A patch of exposed hydrophobic side chains ringed by carboxylates poses a double problem: a binder has to cover the greasy surface while leaving the acids either solvated or paired. This site, on lipopolysaccharide kinase from Gammaproteobacteria, spread that mixture over a helix and the neighbouring strands and loops. Nothing here was measured; both structures and binding effects were computational predictions.

The target sequence: MDDFMAPEWRPVFEENGLGTFESLWSLEADWFEPPNHRRGGWSGVARVALQMPDGEQAFIFLKRQENHIRKTWRHPFRGEPTFRAEARNLRLLNTRGIAAPQMVCYAERRSSSGWKVILATLELEGYLPMDRLIEDWRQQDWSGARALRRALIPEVADLLRRFHALKQAHNALHAKHIFIDPDNRTACLIDLEKMRPRLTRHQAMLRDLDTLNRRTRYISRTDRLRFLLAYLEKNRLDPEARRIWKRLVKMQERKPRKR

The starting nanobody: EVQLVESGGGVVQPGGSLRLSCAASGFTFSKYIMYWYRQAAGIERELIAAIGPRGNEFYVDSVKGRFTISRDNSENTMYLQMNSLRAEDTGLYYCARFSLKSYYRAFRSSLFDSWGQGTLVTVSS

Backbone model:
Amino acid sequence: MDDFMAPEWRPVFEENGLGTFESLWSLEADWFEPPNHRRGGWSGVARVALQMPDGEQAFIFLKRQENHIRKTWRHPFRGEPTFRAEARNLRLLNTRGIAAPQMVCYAERRSSSGWKVILATLELEGYLPMDRLIEDWRQQDWSGARALRRALIPEVADLLRRFHALKQAHNALHAKHIFIDPDNRTACLIDLEKMRPRLTRHQAMLRDLDTLNRRTRYISRTDRLRFLLAYLEKNRLDPEARRIWKRLVKMQERKPRKR
Amino acid sequence: EVQLVESGGGVVQPGGSLRLSCAASGFTFSKYIMYWYRQAAGIERELIAAIGPRGNEFYVDSVKGRFTISRDNSENTMYLQMNSLRAEDTGLYYCARFSLKSYYRAFRSSLFDSWGQGTLVTVSS
């Protein structure tokens, strides 16, 4: 995968002395996720402040790994660096206009010790995981949040419909992996490492909606139906929508709903 | 209110030159990274050049060596000197400032349409 730096961000990185692979690789920063060391490899995440010219700060998550290899669908024998798979998925969503974290930098270097990989994403200011937002409503004022819950249904449905139109399944579509900005009523997908293509958008839909339904607490059956109808762009429970609803119910009966 | 007004576009023959201007108001111009974008018919708006507060210049490969970005902080104006123009340089040219809040608001791409009218450059034989 080729090196990438978002063109709008290159001047910012240069002004912070971070315009090169080595400057990003050697950067001393507080670990957000401390390095996890395994047989000759490691992987870690730092939250890095970038100084903006007007005195404000931008924050990125700087992911760095060395020889952190995993067998994947695309590389079943030798594997590939784990951040390469994530970067490929981020690039697809960023270029197709599907809301996801903005990748601002990616770079790989082969060395005598193996692969060094850098992946940087912009921190999502104002966003909360959807499961946390639902839990906050549960604890504070469930009835008072009704209007916001109802307004978010079509936003999340539209996001997932457009995502599945790419014939991609998230494969880990838990409520915690949908980030919501409640003030602007927008949604985005996170945790894209397990994302992969499916033969049809229908297959992708069933995989991800089953997971989402199992991994979303407290939402009423009626609101779940409202979500499905919004996803399908339907005003009523016609025969097609009924078939899909029954299919999702049957899939849940094979495994208990998770928390 | 932030205002960015582009000017200096026109019709020019291949190999010709044009100088675009971006007049800025409503913010402290000298503190911001400033950008030129262009949009050809049927294509997404693309970044072509940027200039930092201290004058560091950045270009995409397709314009390197042909275009020169500059700024005059005393006049709150950014310029784009376009030389050796080609047919593929035809399009609407927009200026923009980098703003973290505007970047987040454009997360879904809807805010790019608020960049003003642009200035049209037509390169034809």
């Amino acid at each position: 995968m080729d090196d990438f730096m978002a063109p709008e961000w290159r001047p910012v990185f240069e002004e912070n002395g971070l315009g090169t692979f080595e400057s990003l690789w050697s950067l001393e920063a507080d670990w957000f996720e401390p390095p996890n060391h395994r047989r000759g490899g490691w992987s870690g995440v730092a939250r890095v402040a970038l100084q903006m010219p007007d005195g404000e700060q931008a924050f990125i998550f700087l992911k760095r790994q060395e020889n952190h290899i995993r067998k994947t669908w695309r590389h079943p024998f030798r594997g590939e660096p784990t951040f390469r798979a994530e970067a490929r998925n981020l690039r697809l969503l960023n270029t197709r206009g599907i809301a996801a974290p903005q990748m601002v930098c990616y770079a790989e270097r082969r060395s005598s010790s193996g692969w060094k990989v850098i992946l940087a994403t912009l921190e999502l200011e104002g966003y909360l995981p959807m499961d946390r937002l639902i839990e906050d409503w549960r604890q504070q004022d469930w009835s008072g949040a009704r209007a916001l819950r109802r307004a978010l249904i079509p936003e999340v449905a539209d996001l997932l419909r457009r995502f599945h139109a790419l014939k991609q399944a998230h494969n880990a579509l838990h409520a915690k992996h949908i980030f919501i900005d409640p003030d602007n009523r927008t949604a985005c997908l996170i945790d894209l490492e397990k994302m992969r293509p499916r033969l049809t958008r229908h297959q992708a839909m069933l995989r991800d909606l089953d997971t989402l339904n199992r991994r979303t607490r407290y939402i009423s059956r009626t609101d779940r139906l409202r979500f499905l109808l919004a996803y399908l762009e339907k005003n009523r429970l016609d025969p097609e929508a009924r078939r899909i609803w029954k299919r999702l119910v049957k899939m849940q009966e094979r495994k208990p709903r998770k928390r | 209110e932030v205002q960015l007004v582009e000017s200096g576009g026109g019709v020019v023959q291949p190999g010709g030159s044009l100088r675009l201007s971006c007049a800025a108001s409503g913010f402290t111009f000298s503190k911001y990274i400033m950008y030129w974008y262009r949009q050809a018919a049927g294509i997404e708006r693309e970044l072509i050049a940027a200039i930092g507060p201290r004058g560091n210049e950045f270009y995409v490969d397709s314009v390197k060596g042909r275009f020169t970005i500059s700024r005059d902080n005393s006049e709150n104006t950014m310029y784009l000197q376009m030389n050796s123009l080609r047919a593929e340089d035809t399009g609407l040219y927009y200026c923009a400032r980098f703003s973290l809040k505007s970047y987040y608001r454009a997360f879904r791409s809807s805010l790019f349409d608020s960049w003003g009218q642009g200035t049209l450059v037509t390169v034809s034989s």

Numbering is sequential along each chain and follows no antibody scheme. At the outset, the binder's CDR1 and CDR2 lay against the target's Pro7–Glu15 helix and Pro53–Asp54 loop, while CDR3 reached from target Trp9 across to Glu125. Each trial was built on, and compared with, the best variant so far, the working design.

Trial 1 made N56K+S102D. Binder Asn56 had hydrogen-bonded to target Glu15, while Ser102 in CDR3 had no regular partner. With these mutations, the binder was expected to bind more tightly, and both were kept. Lys56 only grazed target Glu14 and Glu15, and Asp102 made no lasting contact. A positive charge near those acids may have helped, but neither mutation was tested alone.

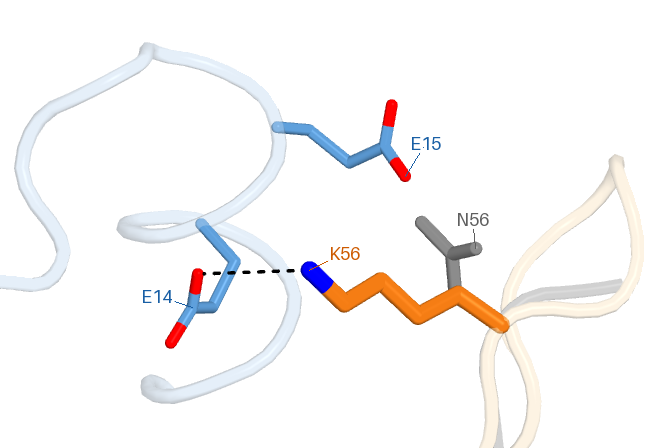
N56K beside target Glu14 and Glu15, with the old side chain gray, the new one orange and target residues blue. Here and below, any dashes link polar atoms that lie close in one sampled model; the text follows the consensus of the predictions, so the two can differ.

Trial 2 made F58V+L100V. Binder Phe58 had rested on target Arg10, Pro11 and Glu14, and Leu100 on target Trp9 and Ala58. Predicted affinity worsened sharply, and the pair was dropped. The variant could not be placed reliably, so there were no new contacts to read; short, branched valines may have left either patch poorly covered.

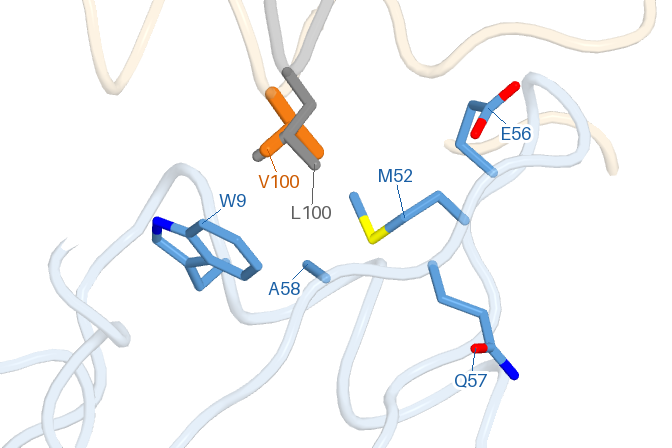
L100V with target Trp9, Met52 and Glu56 through Ala58.

Trial 3 combined Y35R+K56H+F58I, all facing the target helix. Binder Tyr35 had leaned on target Glu8 and hydrogen-bonded to its backbone, with Lys56 and Phe58 farther along. Modelled affinity fell far below that of the working design, which stayed in place. No dependable binding geometry emerged. Removing aromatic cover from the helix was a plausible cause, though the blame could not be divided.

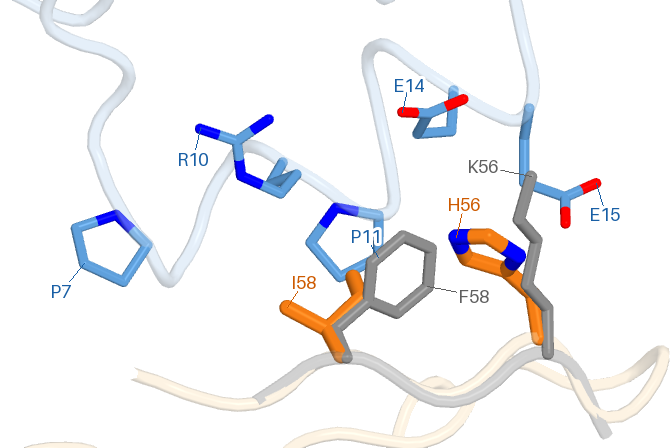
F58I and K56H laid onto the earlier pose, near target Arg10, Pro11, Glu14 and Glu15.

Trial 4 made F58Y+F107L. Binder Phe58 still lay on the helix, and Phe107 now sat against target Leu124 and Tyr127. The pair appeared to improve predicted binding and entered the working design. Tyr58 kept target Pro11 and Glu14, Leu107 met target Gln102, and binder Phe98 gained target Val12. A hydroxyl may have suited the helix's charged edge, or leucine may have let CDR3 settle better.

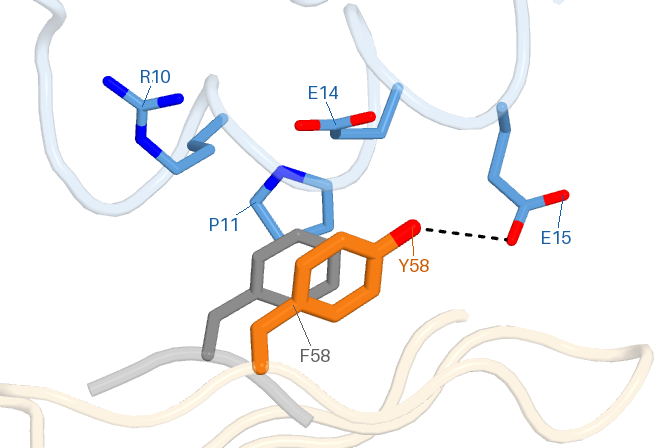
F58Y with target Arg10, Pro11, Glu14 and Glu15.

Trial 5 made Y104N+R108K. Binder Tyr104 had covered target Leu122 and Glu125 and hydrogen-bonded to the Glu123 backbone. Binder Arg108 had bonded to the target's Glu125 backbone, formed a salt bridge with Asp181 and touched Asn184. The variant was predicted to bind less avidly than the working design and was set aside. In a shifted pose, Asn104 hydrogen-bonded to target Glu125, but Lys108 found no stable partner, suggesting that charge alone could not reproduce arginine's contacts.

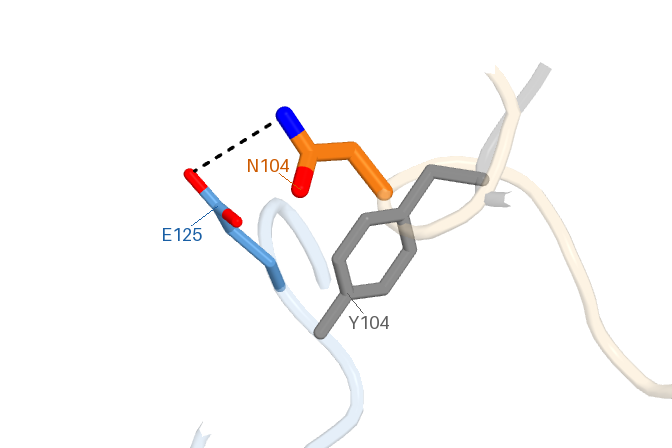
Y104N beside target Glu125, with the old binder laid onto the new pose.

Trial 6 made F98L+R108M. Binder Phe98 had sat among target Trp9, Val12 and Met52, and Arg108 had held its polar network. With this pair, the binder was expected to bind less tightly, so it was not kept. The binder moved, leaving Leu98 on target Met52 alone and Met108 on target Gly97. Losing the arginine was the feature shared with the previous trial, and perhaps the cost in both.

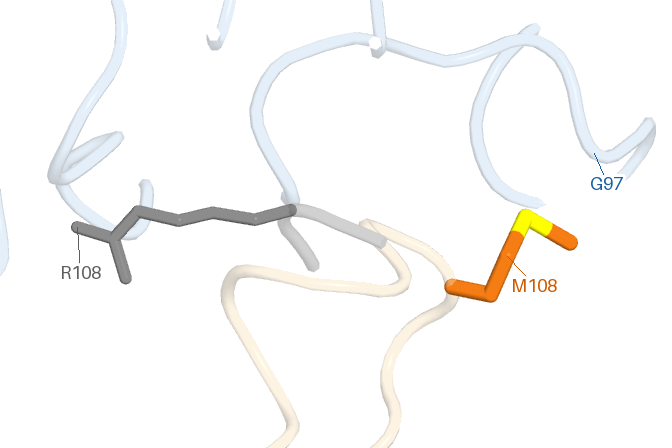
R108M near target Gly97, with the old binder laid onto the new pose.

Trial 7 combined Y58N+F98L+Y104H. Binder Tyr58 had touched target Pro11 and Glu14, Phe98 the cluster around target Trp9, and Tyr104 the stretch from target Leu122 to Glu125. Predicted affinity improved, and all three were carried forward. In a shifted pose, Asn58 lay against target Arg10 and hydrogen-bonded to Glu14, Leu98 met target Val12 and Met52, and His104 met target Leu124 and Glu125. Binder Tyr32 gained a hydrogen bond to target Asp54, although Lys56 lost a salt bridge it had by then formed with target Glu14. Smaller side chains may together have allowed better seating; F98L had now appeared in both a loss and a gain, so its company evidently mattered.

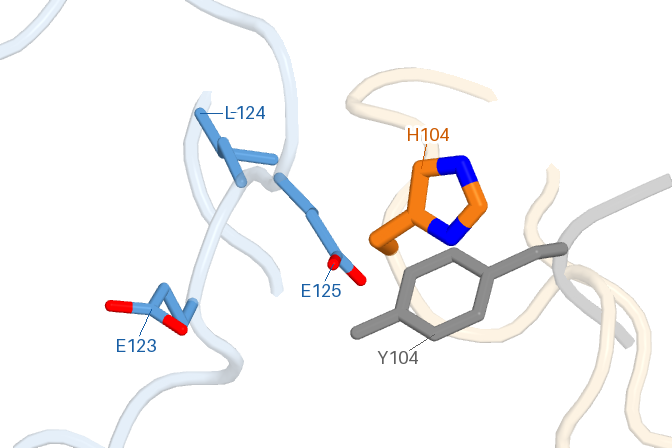
Y104H with target Glu123, Leu124 and Glu125, the old binder laid onto the new pose.

Trial 8 combined Y32L+S109G+L111D. Binder Tyr32 had bonded to target Asp54 and Ser109 to target Gln102, while Leu111 lay against target Glu8 and Trp9. Computed affinity dropped steeply relative to the working design, which was retained. No trustworthy pose was found. Both hydroxyls were gone, and a carboxylate beside target Glu8 would probably have been repelled.

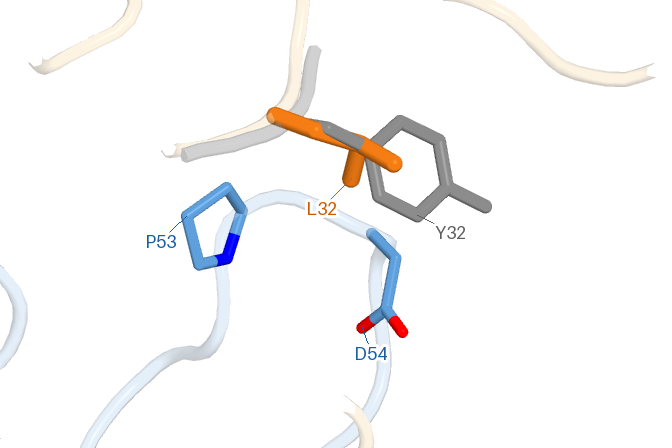
Y32L beside target Pro53 and Asp54.

Trial 9 made R54G+L98I. Binder Arg54 had formed a salt bridge with target Glu15, and Leu98 had touched target Val12 and Met52. The pair appeared to impair modelled binding and was discarded. Gly54 had no persistent contact, and Ile98 kept target Met52 but exchanged Val12 for Pro53. The missing ion pair was the simplest explanation, though altered branching at 98 could have contributed.

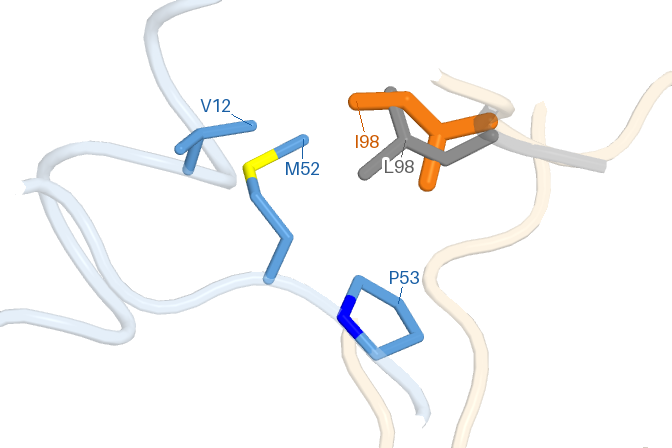
L98I among target Val12, Met52 and Pro53.

Trial 10 combined Y103I+H104R+L107Y. Binder Tyr103 had nestled against target Trp9, Ala58 and Leu122 and bonded to the Phe59 backbone; His104 had touched target Leu124 and Glu125, and Leu107 target Gly97 and Ala99. The variant was predicted to bind far less avidly and was not adopted. Ile103 lost the backbone bond and target Leu122, Tyr107 kept only target Gly97, and Arg104 paired with target Glu125. That new salt bridge apparently could not repay the lost fit.

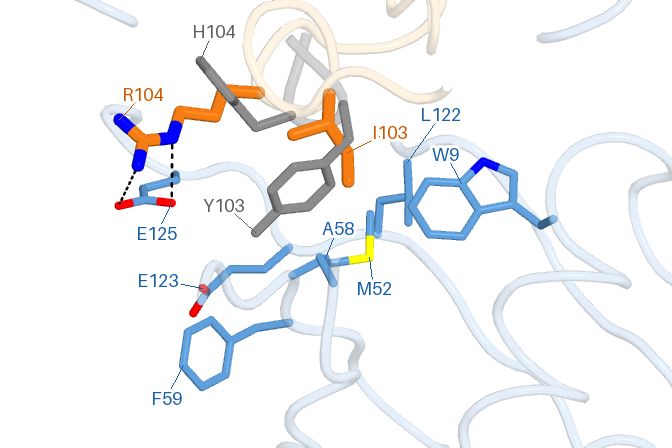
Y103I and H104R with target Trp9, Ala58, Phe59, Leu122 and Glu125.

Trial 11 made A106G+L107D. Binder Ala106 had tucked against target Leu124 and Cys188, and Leu107 against target Gly97 and Ala99. With these mutations, the binder was expected to bind less tightly, and the working design stood. Neither new residue held on to the target, as one might anticipate after removing a methyl group and offering a charge to a nonpolar patch.

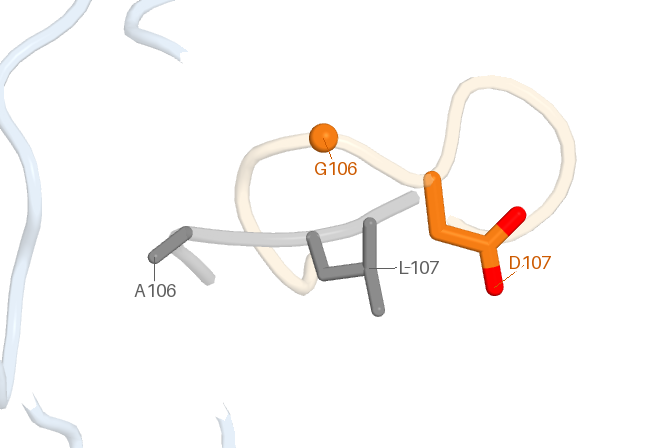
L107D and A106G, with the old binder laid onto the new pose and no target residue near enough to draw.

Trial 12 combined Y32F+N58S+H104Q. Binder Tyr32 and Asn58 had hydrogen-bonded to target Asp54 and Glu14 respectively, and His104 had rested on target Leu124 and Glu125. Predicted affinity worsened greatly, and none was kept. The pose shifted, and all three replacements merely brushed the target. Phenylalanine lacks the hydroxyl and serine has less reach, so losing the bonds to both acids probably contributed.

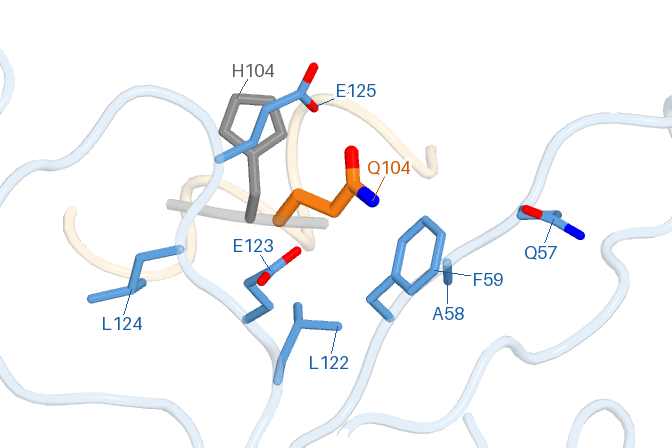
H104Q with target Gln57 through Phe59 and Leu122 through Glu125.

Trial 13 made I33L+L111N. Binder Ile33 had fitted against target Pro11, Val12 and Met52, and Leu111 against target Glu8 and Trp9. Modelled affinity was much diminished versus the working design, so the pair was dropped. The binder shifted, Leu33 retained only target Pro11, and Asn111 lost steady contact. Side-chain shape at 33 or hydrophobicity at 111 may have been needed to hold the helix.

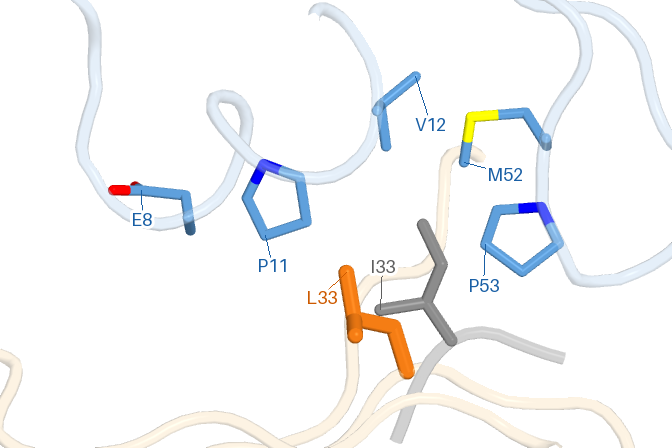
I33L with target Glu8, Pro11, Val12, Met52 and Pro53.

Trial 14 made K31E+S109A. Binder Lys31 had lain along target Pro53 and Asp54, and Ser109 had bonded to target Gln102. The pair appeared to impair predicted binding severely and was rejected. Glu31 only skimmed target Pro53, and Ala109 had no regular partner. Repulsion from target Asp54 and the lost hydrogen bond were both credible causes.

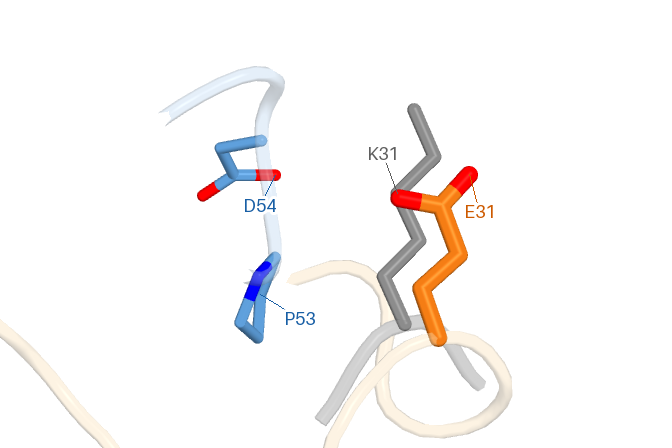
K31E beside target Pro53 and Asp54.

Trial 15 made S109T+L111P, replacing the binder's partners for target Gln102 and for target Glu8 and Trp9. The variant was predicted to bind far less avidly than the working design and went no further. Neither replacement engaged the target consistently, even though threonine kept a hydroxyl. Proline may have distorted the base of CDR3, or threonine's methyl may have misdirected that hydroxyl.

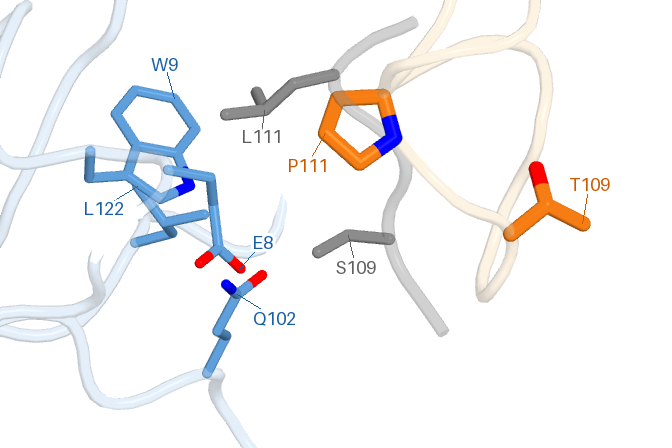
L111P and S109T with target Glu8, Trp9, Gln102 and Leu122.

Trial 16 made Y35F+L100N. Binder Tyr35 had bonded to the target's Glu8 backbone, while Leu100 had covered target Trp9 and Glu56 through Ala58, with a backbone hydrogen bond to Glu56. With these mutations, the binder was expected to bind much less tightly, and they were not retained. Phe35 still touched target Glu8 and Pro11 but lacked the bond, and Asn100 turned away to hydrogen-bond with target Asp54. That polar contact was probably a poor trade for the leucine's packing.

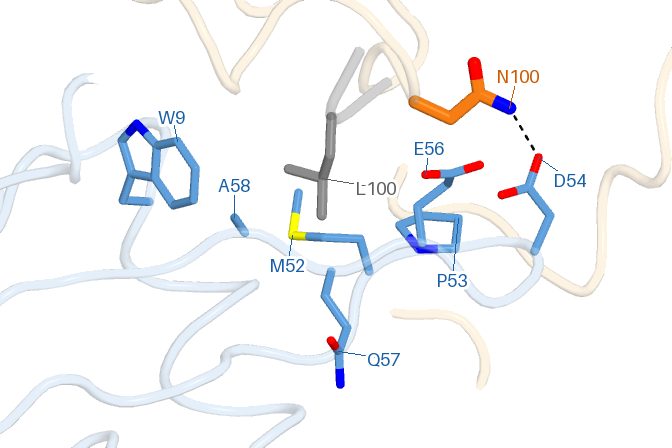
L100N with target Trp9, Asp54 and Glu56 through Ala58.

The best design overall came from trial 7 and was predicted to bind far better than the start, with a confidently modelled interface. It carried N56K+F58N+F98L+S102D+Y104H+F107L.

Its sequence: EVQLVESGGGVVQPGGSLRLSCAASGFTFSKYIMYWYRQAAGIERELIAAIGPRGKENYVDSVKGRFTISRDNSENTMYLQMNSLRAEDTGLYYCARLSLKDYHRALRSSLFDSWGQGTLVTVSS

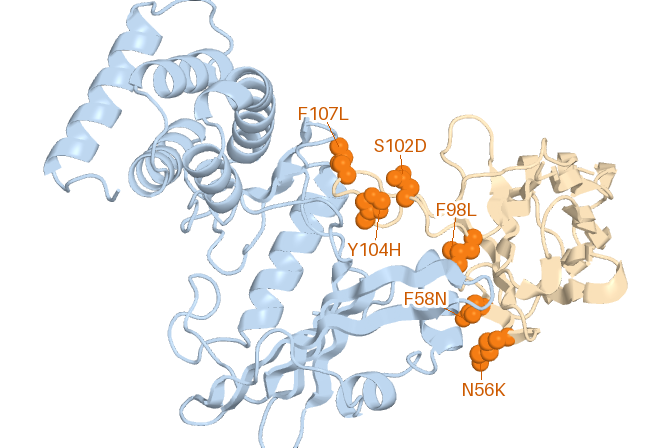
The final complex, with the target pale blue, the binder pale orange and side chains that differ from the start as orange spheres.

The predictions favored a hydrophobic centre on the binder: Ile33 and Leu98 against target Val12 and Met52, with Leu100, Tyr103 and Leu111 around target Trp9. Alongside it they favored compact nonpolar residues at binder 106 and 107, and a ring such as histidine at 104. At the rim, the preferred binder offered hydrogen-bonding groups, with Tyr32 reaching target Asp54, Tyr35 the target's Glu8 backbone, Asn58 target Glu14 and Ser109 target Gln102. It also placed its basic Lys31, Arg54 and Lys56 near the target's acids.

Because mutations always came in groups, these preferences for single positions remained inferences. Taken together, the predictions argued against putting polar residues in the hydrophobic centre, stripping hydroxyls that made hydrogen bonds, setting acids opposite acids, or assuming that leucine and isoleucine were interchangeable.